Substitutions in a minibinder against CheD

The target is the probable chemoreceptor glutamine deamidase CheD from Alphaproteobacteria.

Target sequence: MRSVTVIQGDYATSCDSEVQMNTILGSCVAVCLYDRVAGVGGMNHYLLPGDTRTSNGTARYGVHLMELMINALLKNGARRSNFEAKLFGGAHVTVTGSFENIGDRNVRFGRDFLSREGIPIRGESVGGAAARRLRFIPTTGEVRQMLVPIQQAPPVTPAPPKPAAPAPDITLF

Starting binder sequence: MEYTLEDILELAKKYKPFVHPEMIGGRPFIFLLFQLSEDRIMAVNLRLNEDGEIEIEVKEIER

Predicted complex (target, then binder):
């Protein structure tokens, strides 16, 4: 499998069964969008700005990122009627009082966009206190998720080598 | 296109970017979103690597 990293502000698409897409999410959201019939999919990774008083630019940015990925998928042979989605991220990495958490806003945008486009959501893992590492297979729609602590103790004196470590916690969607 | 930290700082003087810092896996990340024009947005990802150096990744989004 060849690994493609999708960072904030980017998207990737592929119809290559040898490709997996990966990302790490704090308060940001990734949408995994795929057509299993055509064997093509994409992942984006977005963060919406926090200032709702200028929210027209914010909404336009989010819509633009989604449309870029959708259009690329259609050019690669996807059909809108076959789209399915999975939605991840929006962790609560900062608490700033009574205003809507930025993670929750990112999730709501993704859900609202997919709903308006008529795209069913087949899996979600959103919110919570932990960051997420994802691996997405664009040709099948399979996602593997591993929770990552928001804060990790700095490395100290290395422990002695152990026998094979247990597998990390992985949730499939 | 390759950007330096000085390039990003100069852009921040001209534009008022949205700035969002967070910790992921004990590592600091800083995300900046610049509205460069009506049709151009620049997403900047700053990350501190294991060597203590700042890595800069930029995605320009254009209509």
């Amino acid at each position: 499998m060849r690994s493609v990293t999708v960072i904030q502000g980017d998207y990737a698409t592929s119809c290559d069964s040898e490709v997996q897409m990966n990302t790490i999410l704090g308060s940001c959201v990734a949408v995994c969008l795929y057509d299993r019939v055509a064997g093509v999919g994409g992942m984006n990774h977005y963060l919406l700005p926090g200032d709702t008083r200028t929210s027209n630019g914010t909404a336009r940015y989010g819509v633009h990122l989604m449309e870029l990925m959708i259009n690329a998928l259609l050019k690669n042979g996807a059909r809108r009627s076959n789209f399915e989605a999975k939605l991840f991220g929006g962790a609560h990495v900062t608490v700033t009082g009574s205003f809507e958490n930025i993670g929750d806003r990112n999730v709501r945008f993704g859900r609202d966009f997919l709903s308006r486009e008529g795209i069913p959501i087949r899996g979600e893992s959103v919110g919570g206190a932990a960051a997420r590492r994802l691996r997405f297979i664009p040709t099948t729609g399979e996602v593997r998720q591993m929770l990552v602590p928001i804060q990790q103790a700095p490395p100290v004196t290395p422990a002695p080598p152990k026998p094979a470590a247990p597998a990390p916690d992985i949730t499939l969607f | 296109m390759e950007y330096t930290l000085e390039d990003i700082l100069e852009l921040a003087k001209k534009y008022k970017p949205f700035v969002h810092p967070e910790m992921i896996g004990g590592r600091p990340f800083i995300f900046l979103l610049f509205q460069l024009s009506e049709d151009r947005i620049m997403a900047v990802n700053l990350r501190l690597n294991e060597d203590g150096e700042i890595e800069i990744e930029v995605k320009e989004i254009e209509r």

All structures and outcomes here are computed predictions, not measurements.

Problem 1. If we swap L33I, R40K and I41V into the starting binder, is it predicted to hold the target any differently?

Solution. Yes, it holds on better in the model and becomes the incumbent, the best design so far, on which the next step builds. Binder Ile33 keeps leucine's contacts with target Pro49 and Tyr61 and adds Leu47. Binder Val41 still meets target Tyr61, while position 40 has no steady contact. The added hydrophobic contact may help, but this step isolates no substitution.

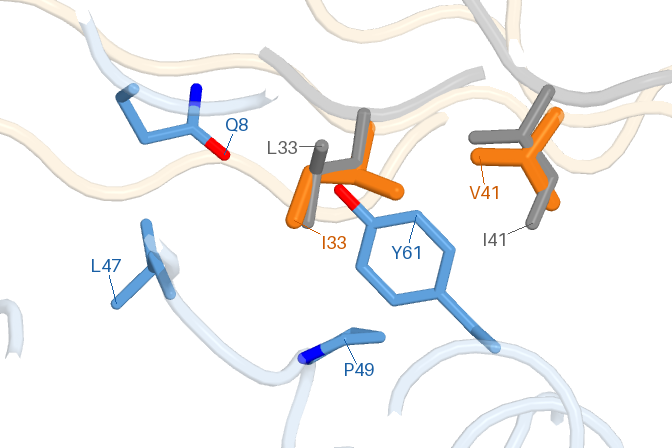
L33I and I41V near target Gln8, Leu47, Pro49 and Tyr61, with old side chains gray, new ones orange and target residues blue. Only one of the repeated predictions is pictured each time, with dashes for its possible hydrogen bonds; the description keeps to bonds found in a majority of the models.

Problem 2. What verdict would you give H20R, D39E and E57H for predicted binding?

Solution. Strongly unfavourable; no reliable complex emerges. In the incumbent, binder His20 hydrogen-bonds to target Ser27 and lies against Leu47 and Ile102. Binder Asp39 pairs with target Arg60, and binder Glu57 touches target Ile7. Arginine may fit histidine's niche poorly, though any of the three could be responsible.

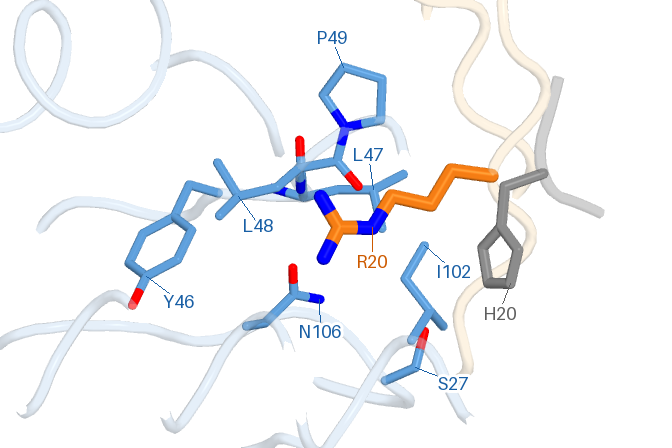
H20R overlaid on the incumbent's pose, near target Ser27, Leu47 and Ile102.

Problem 3. Do I33F and L36F make the modelled binder stickier?

Solution. No, less sticky. Binder Phe33 adds target Gln8 to its neighbours, and position 36 stays without a steady partner. Binder Ala43 gains target Tyr61, but binder Phe18 loses target Leu47 and binder Glu38 loses its salt bridge to target Arg60. The larger ring may disturb the surrounding fit, although L36F could contribute.

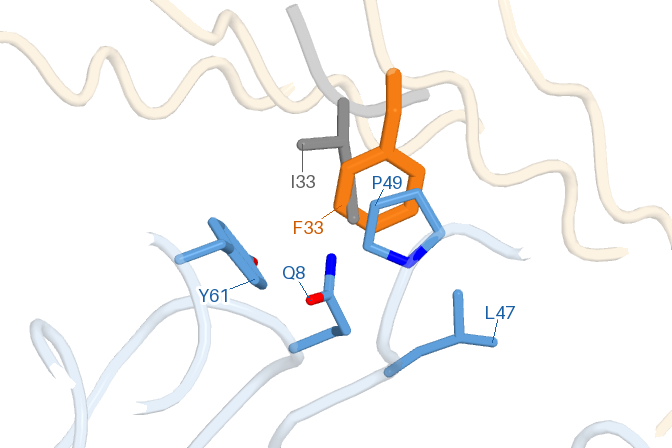
I33F near target Gln8, Leu47, Pro49 and Tyr61.

Problem 4. With H20M, I33F and I61F, does the predicted hold change?

Solution. Yes, it weakens greatly, leaving the binder's placement uncertain. Methionine cannot reproduce binder His20's hydrogen bond to target Ser27. Rings also replace binder Ile33 and Ile61, both of which adjoin target Tyr61. Lost polarity and crowding are both plausible causes.

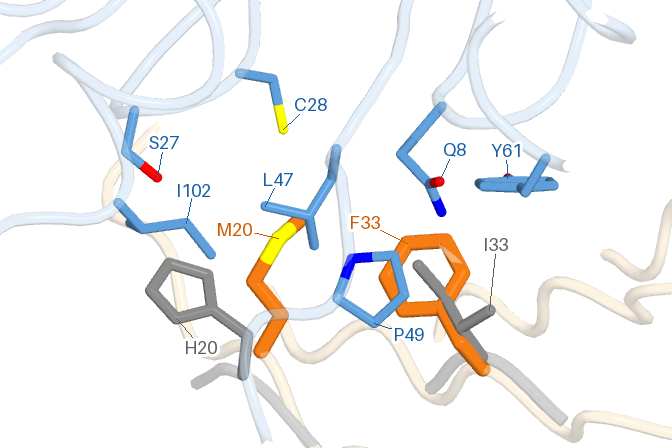
H20M and I33F overlaid on the incumbent's pose, near target Ser27, Leu47, Pro49 and Tyr61.

Problem 5. How would you rate I33A for predicted binding?

Solution. Strongly unfavourable; the model finds no convincing arrangement. Binder Ile33, on the second strand, rests against target Leu47, Pro49 and Tyr61. Alanine's methyl group is probably too small to cover this hydrophobic patch.

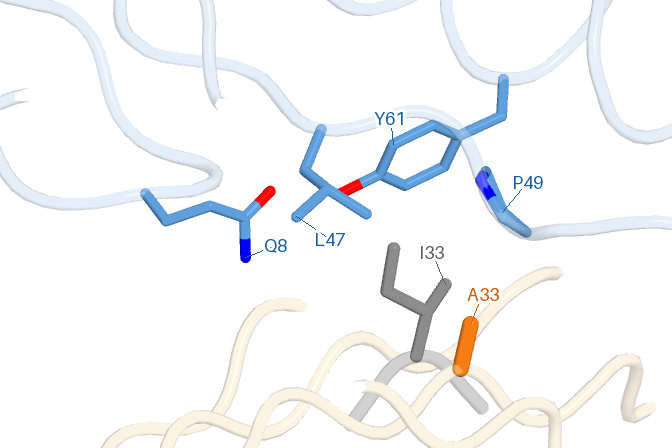
I33A near target Gln8, Leu47, Pro49 and Tyr61.

Problem 6. Are A43N and I61L expected to make the binder stickier?

Solution. Yes, stickier in the prediction, and both enter the incumbent. On the binder's third strand, Ala43 only grazed the target, whereas Asn43 hydrogen-bonds to target Gln8 and Tyr61 and touches Gly9. Binder Leu61 extends isoleucine's contacts along a target helix, from Tyr61 and Leu65 to His64 and Leu68. Either gain may outweigh what is lost: binder Ile33, Glu38 and Lys59 part from target Tyr61, Arg60 and Gly9, respectively.

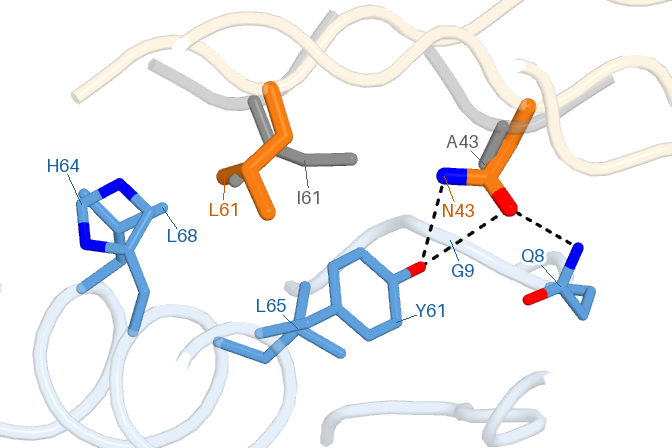
I61L and A43N near target Gln8, Gly9, Tyr61, His64, Leu65 and Leu68.

Problem 7. If we swap in I24F, does the modelled binder hold on any differently?

Solution. Yes, it loses hold. Binder Ile24, on the first strand, meets the target's own Ile24 and Gly26. Phenylalanine keeps the former but trades Gly26 for Ala131, and binder Glu62 loses a backbone hydrogen bond to target His64. A flat ring seems to fit here less well than a branched side chain.

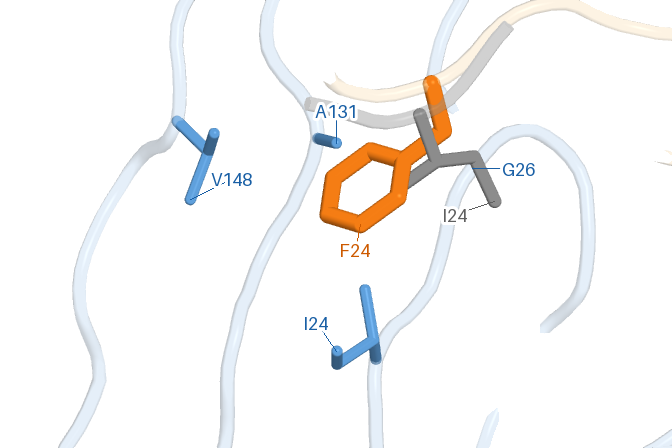
I24F near target Ile24, Gly26, Ala131 and Val148.

Problem 8. What verdict would you give E22H with L61S for predicted binding?

Solution. Strongly unfavourable; no dependable binding mode appears. Binder Glu22 hydrogen-bonded to both the backbone and side chain of target Ser27, while binder Leu61 covered target Leu65 and Leu68. Histidine is a poor mimic of a carboxylate, and serine offers little hydrophobic surface, so either could explain the drop.

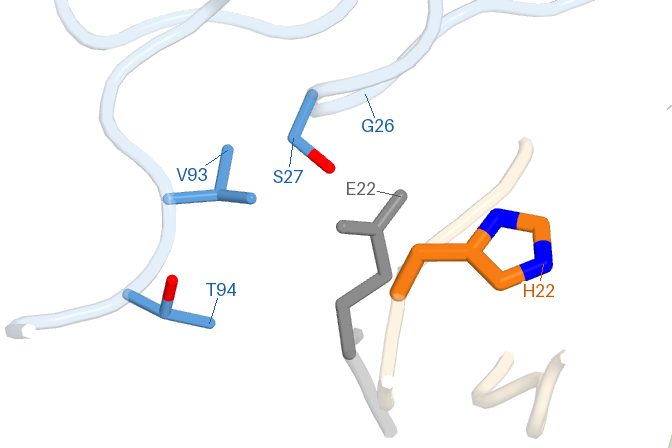
E22H overlaid on the incumbent's pose, near target Gly26, Ser27, Val93 and Thr94.

Problem 9. Does E57T make the binder stickier in the model?

Solution. No, about equally sticky, so the incumbent stays. Binder Thr57 touches target Ile7 as glutamate did, although binder Phe18 loses target Ile102. This contact apparently needs no negative charge.

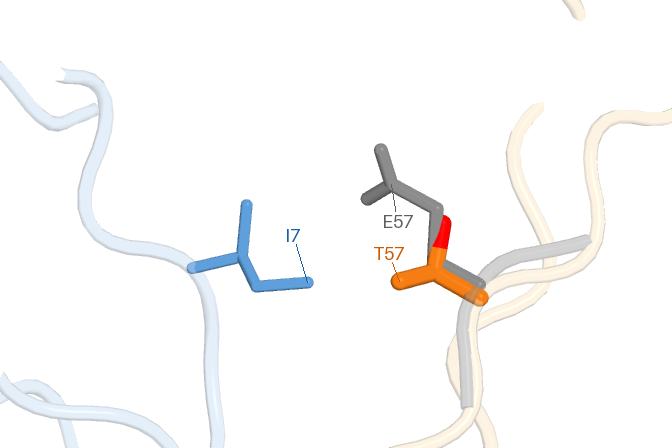
E57T beside target Ile7.

Problem 10. With F31Y, does the predicted hold change?

Solution. Yes, it holds on better in the model, and Tyr31 joins the incumbent. The binder's ring keeps the same target neighbours, Gln8, Cys28 and Leu47. The gains lie elsewhere: binder Glu22 meets target Gly26, binder Ile24 reaches target Ala131, and binder Gly25 forms a backbone hydrogen bond with target Pro149. The hydroxyl shows no hydrogen bond to the target, so it may help indirectly by settling the neighbouring strand and loop.

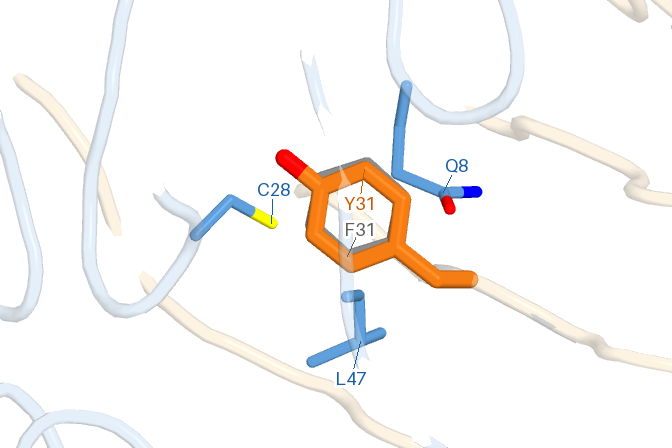
F31Y near target Gln8, Cys28 and Leu47.

Problem 11. How would you rate E22S for predicted binding?

Solution. Strongly unfavourable; the model cannot place the binder with confidence. Binder Glu22 lay against target Gly26 and Val93 while hydrogen-bonding to Ser27. Serine can also form hydrogen bonds, but it is uncharged and probably too short. This lone substitution marks glutamate as a likely anchor.

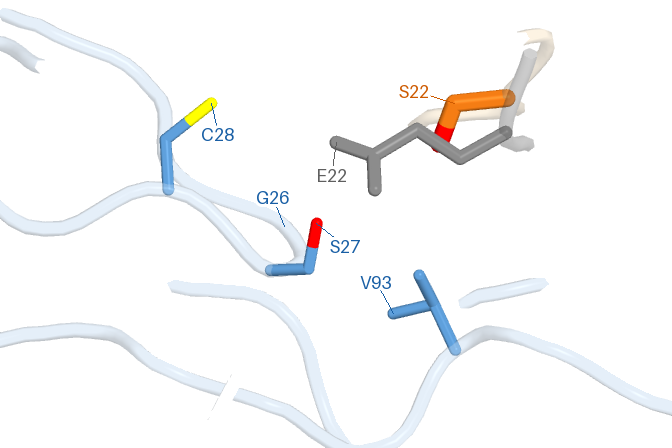
E22S overlaid on the incumbent's pose, near target Gly26, Ser27, Cys28 and Val93.

Problem 12. Is K59R expected to make the binder stickier?

Solution. No, predicted stickiness is about equal, and lysine stays. On the binder's fourth strand, Arg59 preserves the contact with target Ile7 and the salt bridge to Asp10, and adds Gly9. Binder Asp39 loses its pairing with target Arg60. Either long, positive side chain seems to serve.

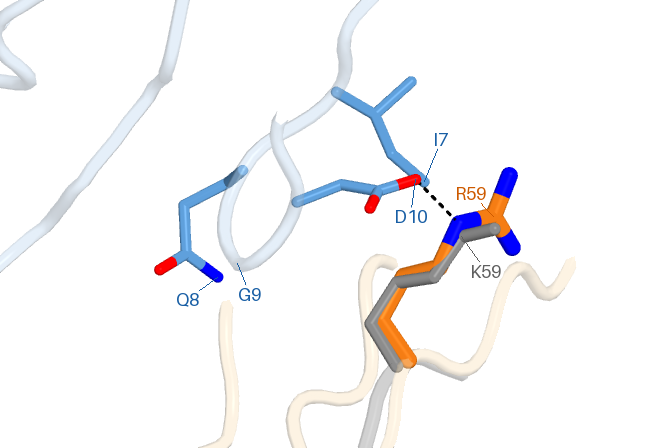
K59R near target Ile7, Gln8, Gly9 and Asp10.

Problem 13. If we swap in I24V, Y31H and I33A, is the hold predicted to differ?

Solution. Yes, it loses much of its modelled hold. Binder Val24 no longer reaches target Gly26 or Ala131, and binder His31 and Ala33 both lose target Leu47. The binder's Gly25 and Gly26 also give up their backbone hydrogen bonds to the target's Pro149–Ile150 stretch. Shrinking these side chains probably hollows out the interface, though I33A was already very costly alone.

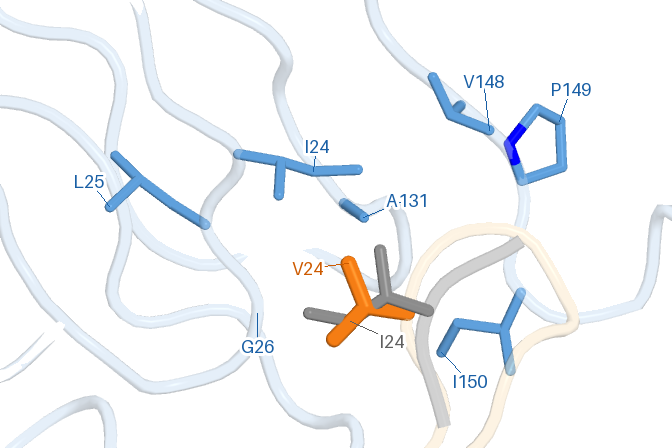
I24V near target Ile24, Gly26, Ala131, Pro149 and Ile150.

Problem 14. What verdict would you give M23L for predicted binding?

Solution. Neutral; it is essentially flat, and methionine stays. Binder Met23 only brushes target Ile150, and leucine is similarly light against Ile150, Gln151 and Gln152. Binder Gly25 and Gly26 lose their backbone hydrogen bonds to target Ile150, and the contacts do not explain why this costs so little.

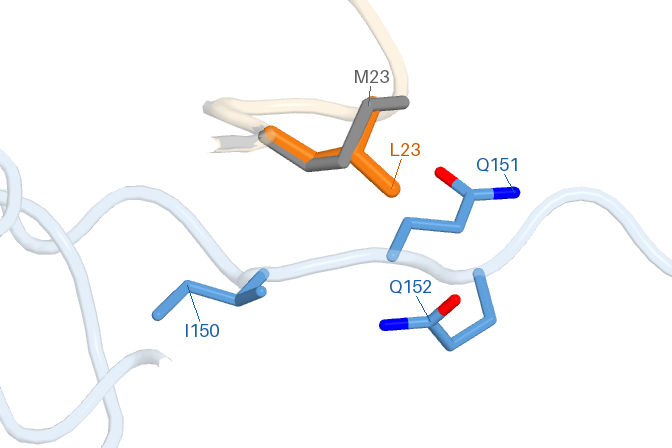
M23L near target Ile150, Gln151 and Gln152.

Problem 15. Does M23Q make the modelled binder stickier?

Solution. No, about equally sticky, leaving the incumbent in place. Binder Gln23 just skims target Val93 and Ile150. With polar and hydrophobic side chains faring alike, this position appears peripheral.

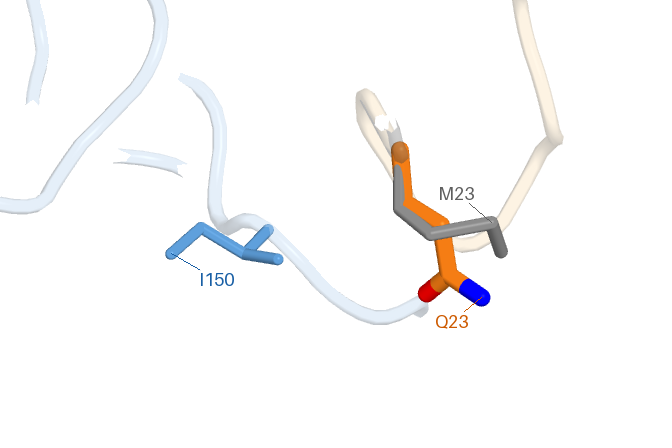
M23Q beside target Ile150.

Problem 16. With G25Y, does the predicted hold change?

Solution. Yes, it slips. Binder Gly25 sits in a loop whose backbone hydrogen-bonds to target Pro149 and Ile150. Tyrosine touches target Val148, but those bonds disappear, as does binder Gly26's bond to target Ile150. Glycine's small size and flexibility probably allow a close approach that tyrosine prevents.

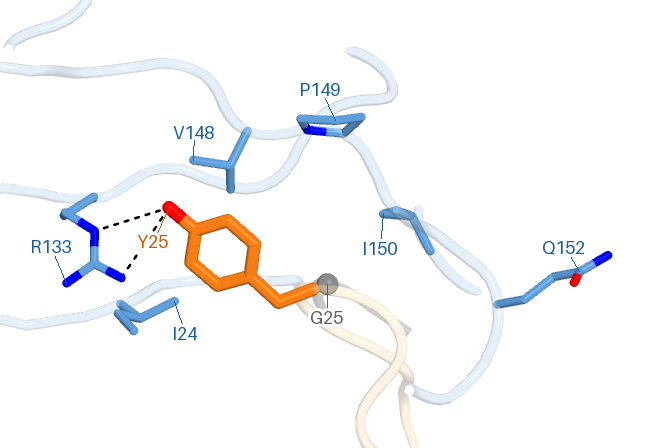
G25Y near target Val148, Pro149 and Ile150.

Problem 17. How would you rate F18Y, E22R and M23F for predicted binding?

Solution. Strongly unfavourable; no trustworthy complex results. Binder Phe18 nestled among target Leu47, Pro49, Gly50 and Ile102, while binder Met23 was marginal. E22R reverses the charge of the group that bonded to target Ser27. That makes it the likeliest cause, given E22S, but the other substitutions cannot be cleared.

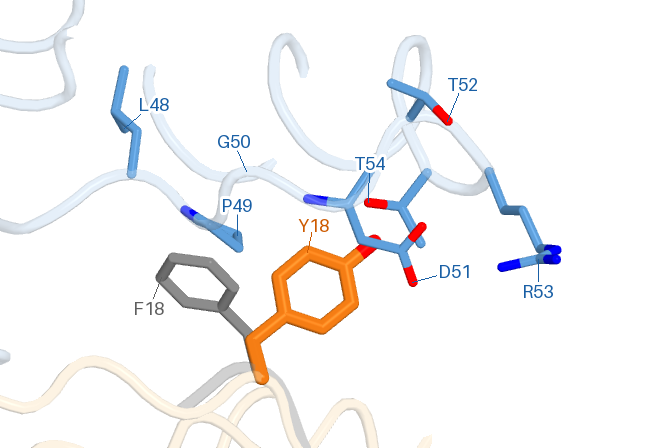
F18Y overlaid on the incumbent's pose, near target Leu48, Pro49, Gly50 and Asp51.

Problem 18. Is K59Y expected to make the binder stickier?

Solution. No, far less sticky in the prediction. Binder Tyr59 touches target Gly9 and Asp10 but loses Ile7 and the salt bridge to Asp10. Since arginine kept both and was tolerated, a flexible, positive side chain seems important.

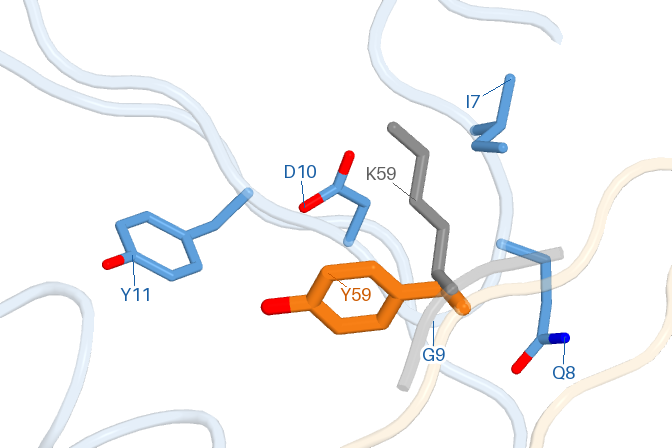
K59Y near target Ile7, Gly9 and Asp10.

Problem 19. If we swap in I33F, N45Q and L61I, does the modelled binder hold on any differently?

Solution. Yes, it loses hold. Binder Phe33 trades target Leu47 for Tyr61. Binder Asn45 hydrogen-bonded to the backbone and side chain of target Gln8, whereas the longer glutamine only grazes Ile7 and Gln8. Binder Ile61 keeps target Leu65 and gains Gly9, but loses Tyr61 and Leu68. Each change could contribute.

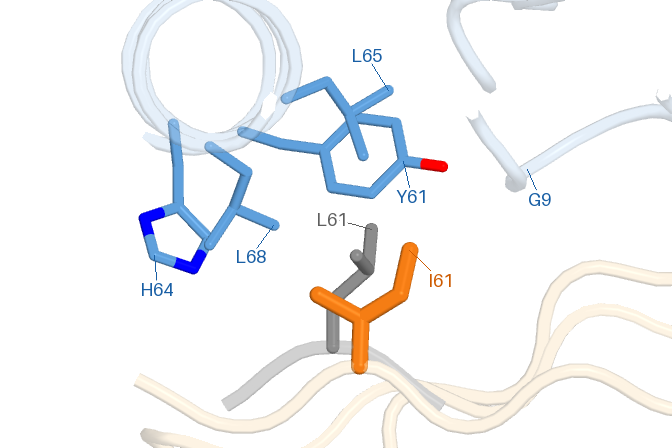
L61I near target Gly9, Tyr61, His64, Leu65 and Leu68.

The best design overall is the incumbent from step 10, carrying F31Y, L33I, R40K, I41V, A43N and I61L. It is predicted to bind far better than the starting binder, with a confidently modelled interface.

Final binder sequence: MEYTLEDILELAKKYKPFVHPEMIGGRPFIYLIFQLSEDKVMNVNLRLNEDGEIEIEVKELER

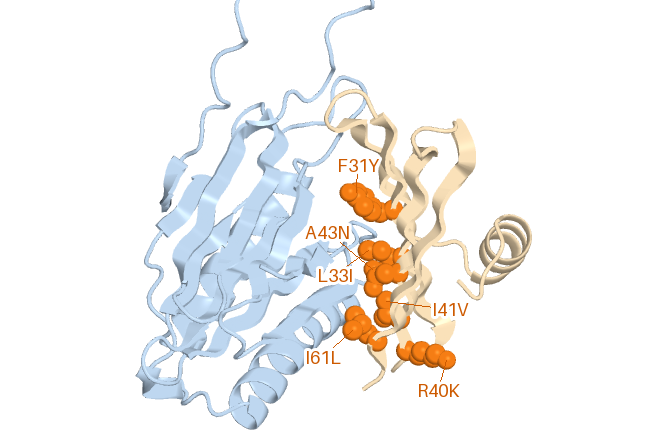
The whole final complex, with the target pale blue, the binder pale orange and side chains that differ from the start as orange spheres.

The predictions favour a binder that covers target Leu47 and its surroundings with well-sized side chains: tyrosine at binder position 31 and isoleucine at 33, alongside the original Phe18. They also favour isoleucine at binder position 24, facing target Ile24, and glycine at 25, where the binder's loop meets the target's backbone. The clearest polar needs are binder Glu22 for target Ser27 and lysine or arginine at binder position 59 for target Asp10.

Support is less direct for binder His20 at target Ser27, binder Asn43 and Asn45 at target Gln8, and binder Val41 and Leu61 along the target's Tyr61 helix, because these changed only in combinations. Binder positions 23 and 57 show some tolerance.

The predictions argue against shortening binder Glu22 or Ile33, removing the positive charge at 59, and placing aromatic rings at 24, 25 or, less certainly, 33.